Computed mutation trials of an antibody Fv against a bacterial NlpC/P60 family protein

The target was an NlpC/P60 family protein from Bacteria, and the binder was an antibody Fv with a heavy and a light chain; residues are numbered sequentially along each chain shown.

Target sequence: MQAVEGAKVDYKDDFSNVRPGDLLFFGEKKISHVAISLGGKDYIHQSGDVHINSFDPNTQNYNEKNHKKLKAVRRFF

Starting binder, heavy and light chains: VH: EVQLVESGGGLVQPGGSLRLSCAASGFTSGISYTNWVRQAPGKGLEWVANIINDFNFTYYVDSVRGRFTISRDNAKNSLYLQMNSLRAEDTAVYYCAREVQDPDDDDFYYAPYWGQGTLVTVSS VL: DIQMTQSPSTLSASVGDRVTITCRASQSIDDDLAWYQQKPRKAPKLLIYKASSLYSGVPSRFSGSGSGTEFTLTISSLQPDDFATYYCQQDYSESLTFGGGTKVEIK

Co-folded model of the target and the binder:
């Protein structure tokens, strides 16, 4: 099966282009963590336990460390 | 514990195609990069391409972009390098090498696991 | 792209010698540098990672130092098994860049 790199998603600051199922790739230098978008600013990932976090700084589940490490959003249809 | 075995090398004419396999055993969980690294006869090591786990999130050196494609078969724990439009300069021993995260610093990778390589010769 | 420059390209030494190999990066790569040993027709073997961390099972006569742009591999007392080619490799970026190699030959 030929691998497809996945479509780049330009998430900008408002994350309006991010759809449920998009993959979020985090890291300082190289990718070190992957999460699944729930659409917009919300995402689910595993860090020990399963967590739902947000990129919205006004929410209780905002994770600043992950937000600063976000490097790429890809869509694999 | 982890072992990597390359296969699929051989003699092929310019413009031809070949598919290399990298079979892995002793698979570990977590984020990892699996790399193809090649070495032309008498020359140094050259990175070719990699993939992050099974995500089809891939990177290629410019000289192979559009000609080489990485894919993975999860059922067989195998990584493939499809090589099309082969050229004489692609002649090399091809290694697969697996990077793992440092357990004390998950932003750091190192590559302790290498296969023994498979020879690709592109010649008329 | 990050360029890695290794020196010397070839080094002649005797058993018992202290051997030093240098690797320079075209930009800072922090401590994201590895050293490998390779013998003819064999796969590279990891010696040092994170510039100075000795990989499991590697003899203590091997050591690495440096950060930023300049790095050194040292063999404190060369042994017969150490005649080989050595490569540095940066892992700062998504692509891995290797130095050109240093062949350590018997004098």
């Amino acid at each position: 099966m030929q691998a497809v790199e996945g479509a780049k998603v330009d998430y900008k600051d408002d994350f309006s282009n991010v759809r449920p199922g998009d993959l979020l790739f985090f890291g300082e230098k190289k990718i070190s963590h992957v999460a699944i978008s729930l659409g917009g600013k919300d995402y689910i990932h595993q860090s020990g336990d399963v967590h739902i976090n947000s990129f919205d700084p006004n929410t209780q589940n905002y994770n600043e460390k992950n937000h600063k490490k976000l490097k790429a959003v890809r869509r694999f249809f | 514990e982890v072992q990597l075995v390359e296969s699929g090398g051989g003699l092929v004419q310019p413009g031809g195609s070949l598919r290399l396999s990298c079979a892995a055993s002793g698979f570990t969980s977590g984020i990892s990069y699996t790399n193809w690294v090649r070495q032309a006869p008498g020359k140094g090591l050259e990175w070719v391409a990699n993939i992050i786990n099974d995500f089809n999130f891939t990177y290629y050196v410019d000289s192979v972009r559009g000609r080489f494609t990485i894919s993975r078969d999860n059922a067989k724990n195998s990584l493939y390098l499809q090589m099309n439009s082969l050229r004489a300069e692609d002649t090399a021993v091809y290694y697969c090498a697996r990077e793992v995260q440092d357990p004390d610093d998950d932003d750091f990778y190192y590559a302790p696991y290498w296969g023994q390589g498979t020879l690709v010769t592109v010649s008329s | 792209d990050i360029q890695m420059t290794q020196s010397p390209s070839t080094l002649s030494a005797s058993v018992g010698d202290r051997v030093t190999i240098t690797c320079r990066a075209s930009q800072s790569i922090d401590d994201d540098l590895a050293w490998y040993q390779q013998k003819p027709r064999k796969a590279p073997k990891l010696l040092i990672y994170k510039a100075s961390s000795l990989y499991s099972g590697v003899p203590s006569r091997f050591s690495g130092s440096g950060s930023g742009t300049e790095f050194t591999l040292t063999i404190s007392s060369l042994q017969p098994d150490d005649f080989a080619t050595y490569y540095c490799q940066q892992d700062y970026s998504e692509s891995l860049t290797f130095g050109g190699g240093t062949k350590v030959e018997i004098k």

Every structure below is a computed model, and every reported effect on binding comes from a computational interface score, not from an experiment.

Trial 1. The first mutation was heavy Y109Q, in CDR-H3, made on the starting design as the parent. It ranked about the same, and the parent was kept. Heavy Y109 had packed against target K30, and its side chain had hydrogen-bonded to the backbone of target I31. Q109 kept that hydrogen bond but lost the packing on K30. Elsewhere, heavy I31 gained contact with target I31, and heavy N56 with target E5. A polar amide could probably replace the tyrosine's hydrogen bond but not its aromatic surface, and the small gains nearby may have offset the loss.

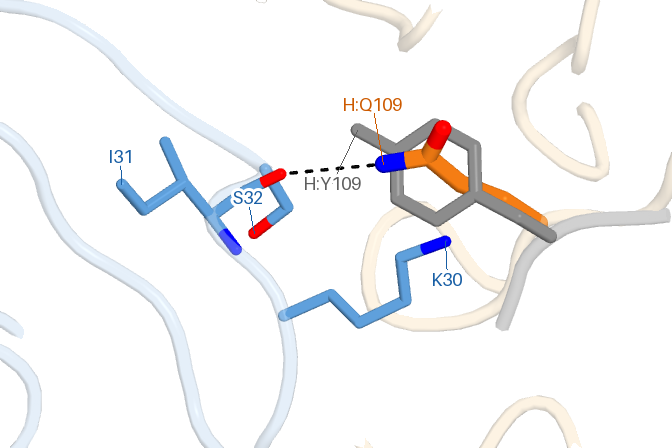
Close-up of heavy Y109Q with target residues K30, I31 and S32; the old side chain is gray, the new one orange and the target's residues blue. Dashes in these pictures mark polar contacts in a single prediction; the discussion ignores those that don't recur across predictions.

Trial 2. Two CDR-H2 mutations, heavy F55L and F57R, were made together on the same parent. The pair was predicted to bind more weakly, and the parent stayed. Heavy F55 had packed on target L23, F25 and V34, while F57 had covered F25, I31, A72 and R74. Neither replacement was placed with confidence against the target. Leucine is still hydrophobic but lacks the aromatic ring, and arginine brought a positive charge to a site beside target R74, which probably suited it poorly. The trial cannot divide the loss between the two positions.

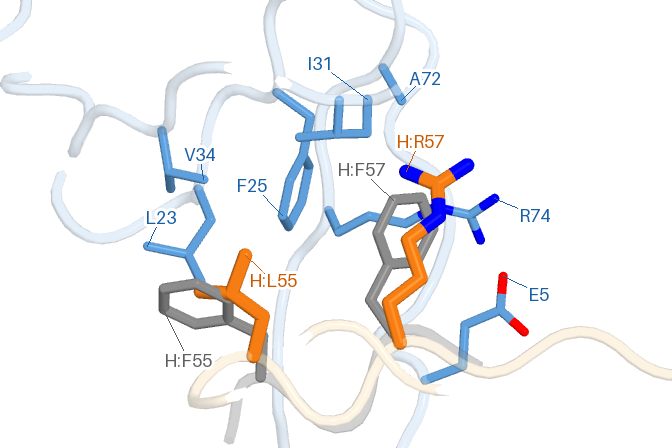
Close-up of heavy F55L and F57R with target residues E5, L23, F25, I31, V34, A72 and R74.

Trial 3. Heavy N56G and F57E, neighbors in CDR-H2, were combined next. Predicted affinity was essentially unchanged, so the parent was retained. N56 had packed on target A3, and G56 kept only marginal contact with A3 and E5. At position 57, the phenylalanine's broad packing gave way to a salt bridge between E57 and target R74, although the new acid also lay near target E5, which has the same charge. Heavy I31 and framework residue R72 picked up contacts with target I31 and A3. The attraction to R74 may have compensated for lost hydrophobic contact, but the paired changes leave this unproven.

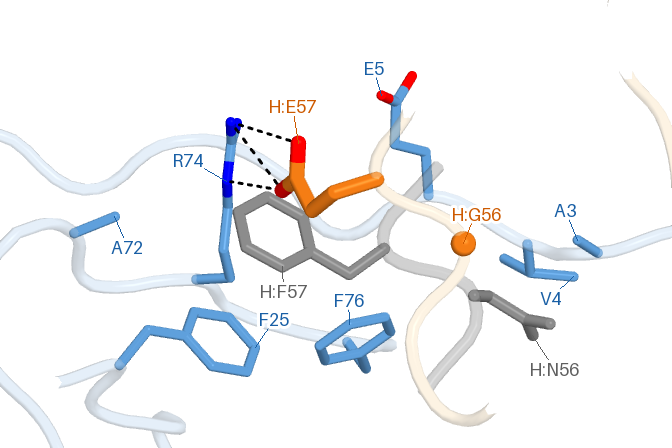
Close-up of heavy N56G and F57E with target residues A3, V4, E5, F25, A72, R74 and F76.

Trial 4. Light D91S, in CDR-L3, was tested alone. It ranked level with the parent, which was not replaced. D91 had formed a salt bridge with target K30; the shorter, uncharged S91 only grazed that lysine. Losing an ionic contact might be expected to cost something, but heavy E99 also formed a salt bridge with K30 in the starting model, and light E94 packed on it. This remaining acidic surrounding probably made any single charge less critical.

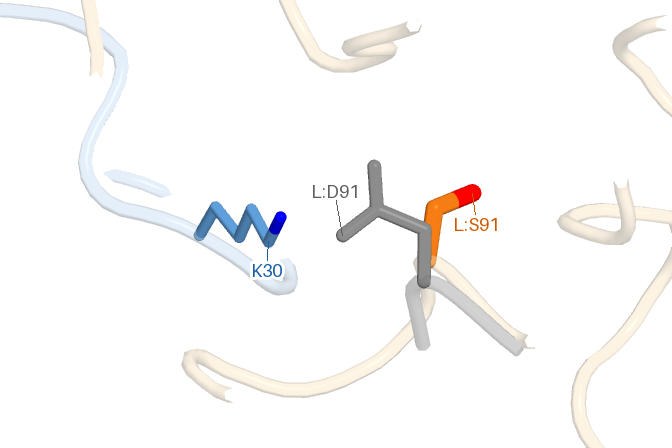
Close-up of light D91S with target residue K30.

Trial 5. Heavy Y33N, in CDR-H1, was joined with heavy F55L, in CDR-H2. The pair was predicted to diminish binding severely, and the parent stood. Y33 had packed on target K30 and hydrogen-bonded through its side chain to the backbone of target I31. F55 had filled the hydrophobic patch of L23, F25 and V34. In the variant, neither new side chain settled into a reliable position. Both mutations removed an aromatic ring, a likely reason for the large loss, though their separate shares are unknown.

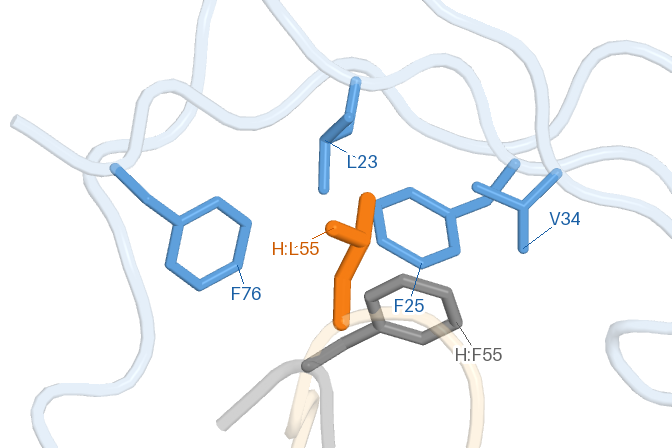
Close-up of heavy F55L, with the variant laid onto the earlier design's pose, and target residues L23, F25, V34 and F76.

Trial 6. Heavy Y109F returned to the CDR-H3 position of the first trial. It was predicted to bind more tightly, and the variant became the parent. The mutation removed only the tyrosine's hydroxyl, and with it the hydrogen bond to the backbone of target I31. F109 still packed on target K30 and now also touched S32. The retained ring and added packing apparently outweighed the lost hydrogen bond in the prediction.

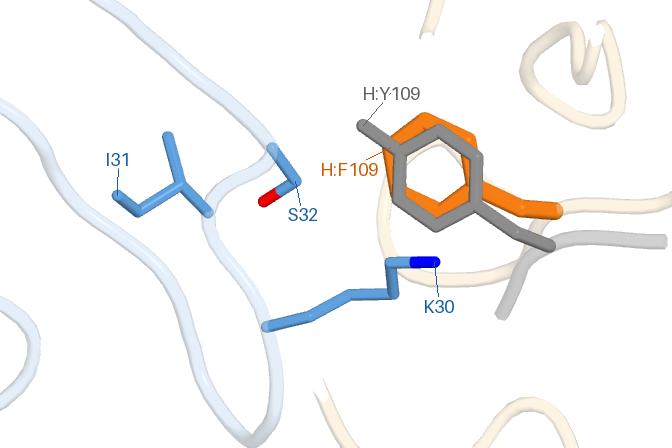
Close-up of heavy Y109F with target residues K30, I31 and S32.

Trial 7. Heavy F109L, in CDR-H3, and light Y92F, in CDR-L3, were introduced into this new parent. Together they ranked worse and were not carried forward. L109 still packed on target K30 but lost contact with S32. Light residue 92 packed on target K29 both before and after the change. Leucine's lack of an aromatic face for K30 is a plausible reason, but removal of the light tyrosine's hydroxyl could also have contributed.

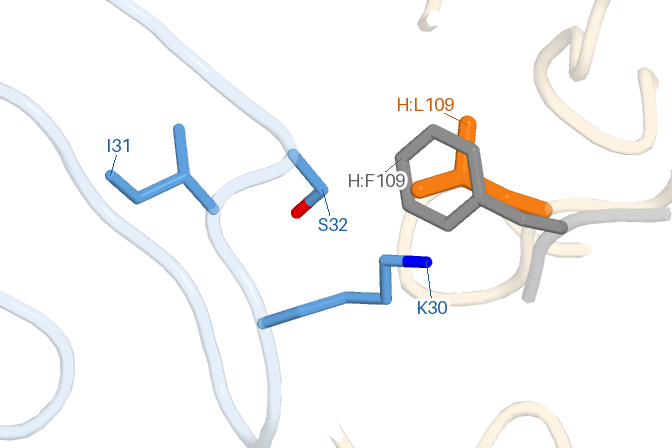
Close-up of heavy F109L with target residues K30, I31 and S32.

Trial 8. Heavy Y33K, in CDR-H1, was paired with light Y92F, in CDR-L3. The combination was expected to hurt binding, and the parent was unchanged. Heavy Y33 had packed on target K30 and hydrogen-bonded to the backbone of I31; K33 had no dependable placement there. Light F92 also lost its clear position against target K29. A lysine facing K30 sets two positive charges near each other, which probably disfavored the new side chain, though the light-chain mutation clouds the cause.

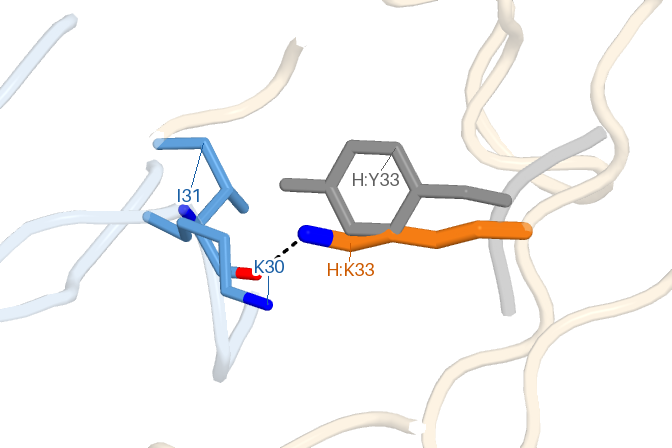
Close-up of heavy Y33K with target residues K30 and I31.

Trial 9. Light L96F, in CDR-L3, was made alone. Its rank was practically equal to the parent's, and it was not adopted. Both the leucine and the phenylalanine made only slight contact with target K30, so the larger aromatic side chain found little new surface. Away from the mutation, heavy N56 lost its packing on target V4 and its side-chain hydrogen bond to the V4 backbone. Position 96 probably lies too far to the edge of the contact for this added bulk to matter.

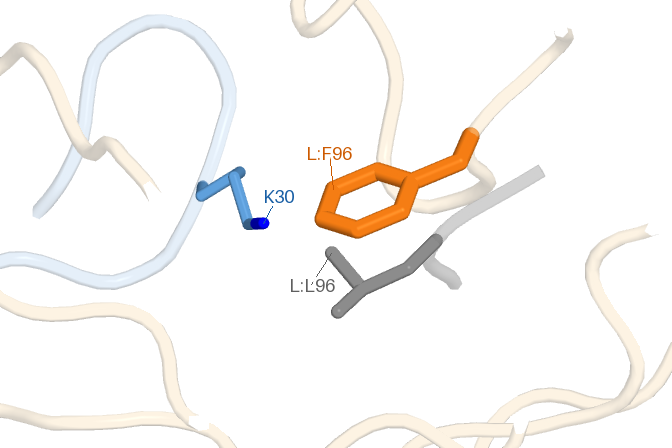
Close-up of light L96F with target residue K30.

Trial 10. Heavy I52L and F55Y were made together in CDR-H2. They were predicted to boost binding, and the double variant became the parent. L52 packed on target I31 as I52 had. Y55 likewise kept the packing of F55 on target L23, F25 and V34. The only listed change was elsewhere, where heavy N56 lost its packing on V4. The contacts therefore do not explain the gain, and it cannot be assigned to either mutation. They do show that tyrosine, despite its hydroxyl, could occupy the same hydrophobic patch as phenylalanine.

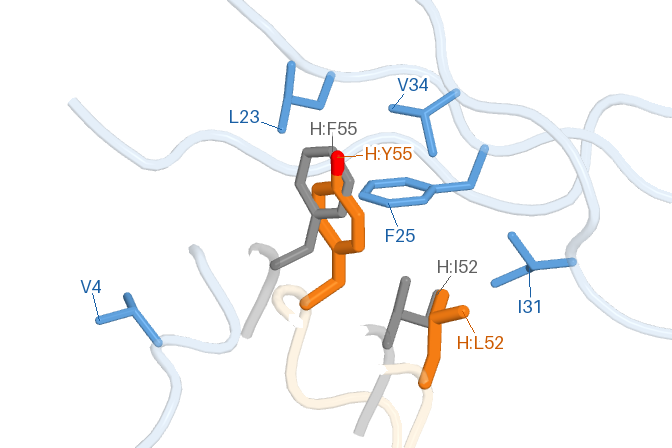
Close-up of heavy I52L and F55Y with target residues V4, L23, F25, I31 and V34.

Trial 11. Heavy Y33I, in CDR-H1, tested that position by itself. Predicted affinity was lower, and the parent was kept. Y33 had packed on target K30 and hydrogen-bonded to the backbone of I31. I33 barely met K30 and could not replace the hydrogen bond, since its side chain has no polar group. The aromatic ring, the hydroxyl or both probably mattered here; isoleucine lacks each of them.

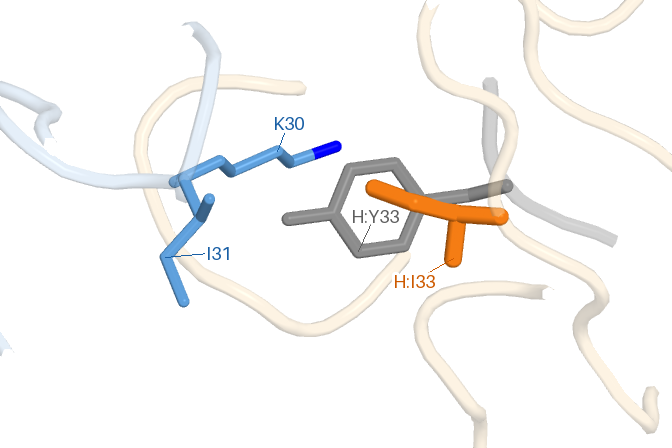
Close-up of heavy Y33I with target residues K30 and I31.

Trial 12. Heavy L52V and Y55S shortened two CDR-H2 side chains at once. The result was far worse in rank, and neither mutation was kept. L52 had packed on target I31, but V52 held no lasting contact with the target. Y55 had covered L23, F25 and V34, whereas S55 reached only F25. The loss of hydrophobic and aromatic surface offers a likely reason, although the two positions were not separated.

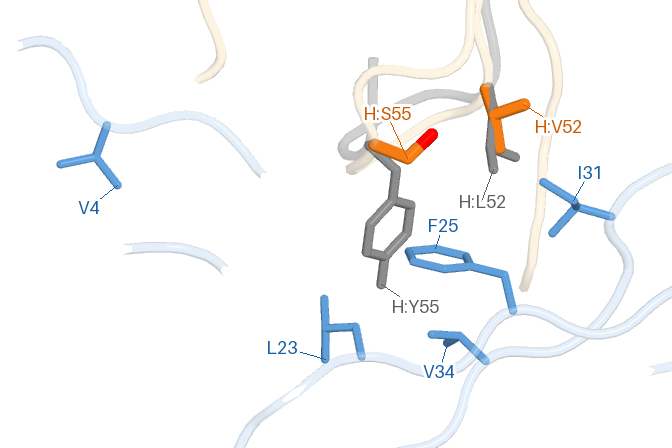
Close-up of heavy L52V and Y55S with target residues V4, L23, F25, I31 and V34.

Trial 13. Three mutations were combined: heavy I31W in CDR-H1, heavy L52I in CDR-H2 and light D30F in CDR-L1. The set was predicted to bind more weakly, and the parent remained in place. W31 greatly widened the contact of heavy residue 31, from target S32 alone to F25, I31, S32, H33 and V34, with a side-chain hydrogen bond to the I31 backbone. I52 still packed on target I31. Against these gains, light F30 lost the salt bridge of D30 with target K29, and heavy Y55 lost its contact with V34. The contacts do not settle which change was responsible, but they show that more contact did not ensure a better rank.

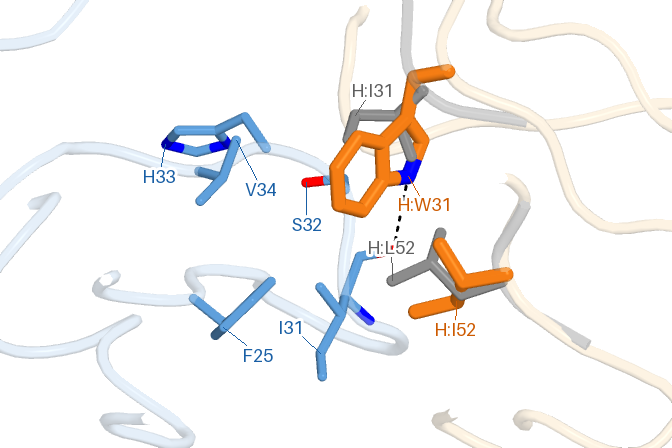
Close-up of heavy I31W and L52I with target residues F25, I31, S32, H33 and V34.

Trial 14. Heavy N56G and T58P, in CDR-H2, were joined with light Y92Q, in CDR-L3. The triple variant ranked better and became the parent. N56 had packed on target A3 and E5, but G56 made no steady contact. T58 had made none, and P58 only brushed E5. Light Q92 gave up the packing of Y92 on target K29, and light D30 lost its salt bridge with the same lysine. The listed contacts mostly fell, so they do not explain the gain, nor can any one of the three mutations be credited.

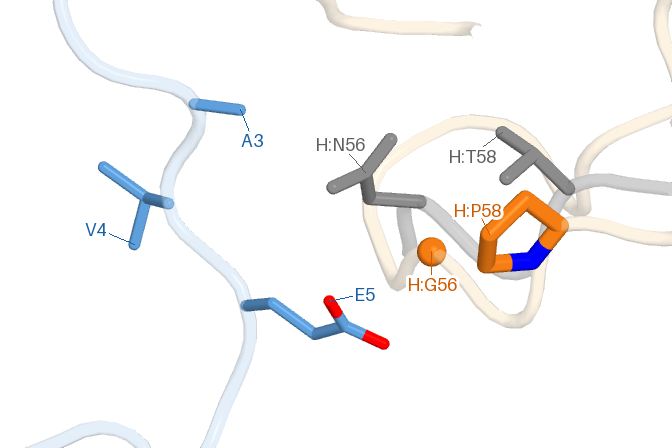
Close-up of heavy N56G and T58P with target residues A3, V4 and E5.

Trial 15. Heavy Y55R, in CDR-H2, was made alone on this parent. It was predicted to weaken binding greatly, and the parent was retained. Y55 had packed on target L23, F25, V34 and F76. R55 kept all of these except V34, while heavy P58 gained contact with E5. A positive charge among mostly hydrophobic target residues was probably costly even though much of the contact survived.

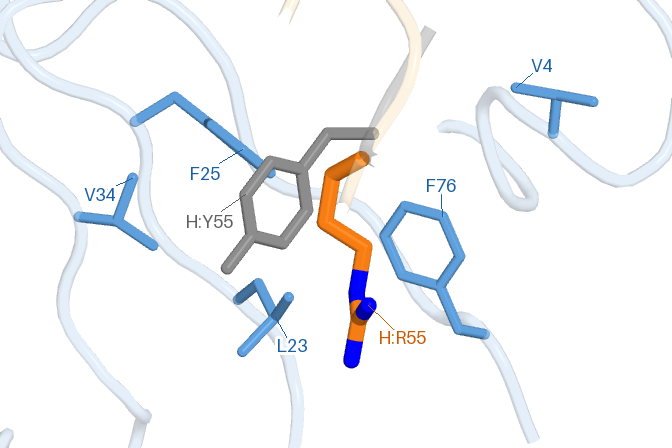
Close-up of heavy Y55R with target residues V4, L23, F25, V34 and F76.

Trial 16. Heavy Y55N placed a smaller, uncharged polar side chain at the same position. It too ranked far worse than the parent and was rejected. N55 still touched L23, F25 and F76 but lost V34. Heavy I31 exchanged its contact with V34 for one with target I31, heavy F57 lost I31, and light Q92 gained packing on K29. Asparagine has neither the ring nor the hydrophobic surface of tyrosine, which probably explains its poor fit to this patch.

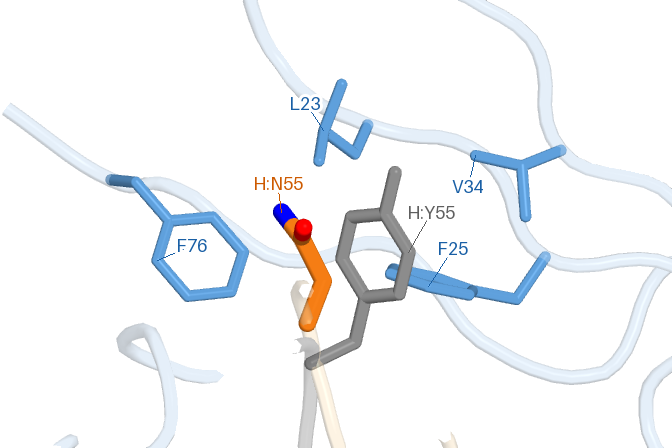
Close-up of heavy Y55N with target residues L23, F25, V34 and F76.

The overall best design was the variant from trial 14. It carried heavy I52L, F55Y, N56G, T58P and Y109F, and light Y92Q. It ranked far better than the starting design, and its predicted interface was moderately confident.

Final binder, heavy and light chains: VH: EVQLVESGGGLVQPGGSLRLSCAASGFTSGISYTNWVRQAPGKGLEWVANILNDYGFPYYVDSVRGRFTISRDNAKNSLYLQMNSLRAEDTAVYYCAREVQDPDDDDFFYAPYWGQGTLVTVSS VL: DIQMTQSPSTLSASVGDRVTITCRASQSIDDDLAWYQQKPRKAPKLLIYKASSLYSGVPSRFSGSGSGTEFTLTISSLQPDDFATYYCQQDQSESLTFGGGTKVEIK

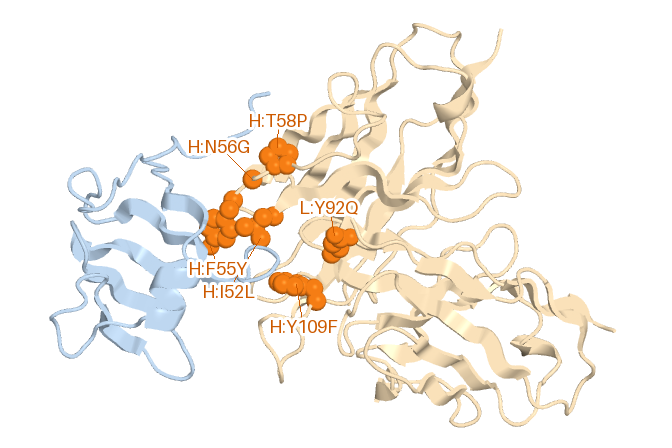
The whole final complex, with the target pale blue, the binder pale orange and the side chains that differ from the start shown as orange spheres.

For this target, the predictions favor a large aromatic side chain at heavy position 55, set against L23, F25, V34 and F76. Arginine and asparagine each ranked far worse there when tested alone, and leucine and serine appeared only in losing combinations. At heavy 33, they favor tyrosine, which packs on K30 and bonds to the I31 backbone; isoleucine alone did worse, as did pairs containing asparagine or lysine. At heavy 109, phenylalanine ranked above tyrosine, glutamine roughly matched tyrosine, and leucine fell behind phenylalanine in a paired trial.

Leucine at heavy 52 belonged to a winning pair, but its own effect is unresolved. Heavy 57 is also less certain: glutamate, able to pair with R74, held level alongside N56G, whereas arginine appeared in a losing pair. The target's lysines suit acidic partners such as heavy E99 and D107 and light D32, though light D91 proved replaceable by serine. The predictions thus advise against placing charge or small polar groups in the hydrophobic patch, removing the ring at heavy 33, or judging a mutation by its number of contacts alone.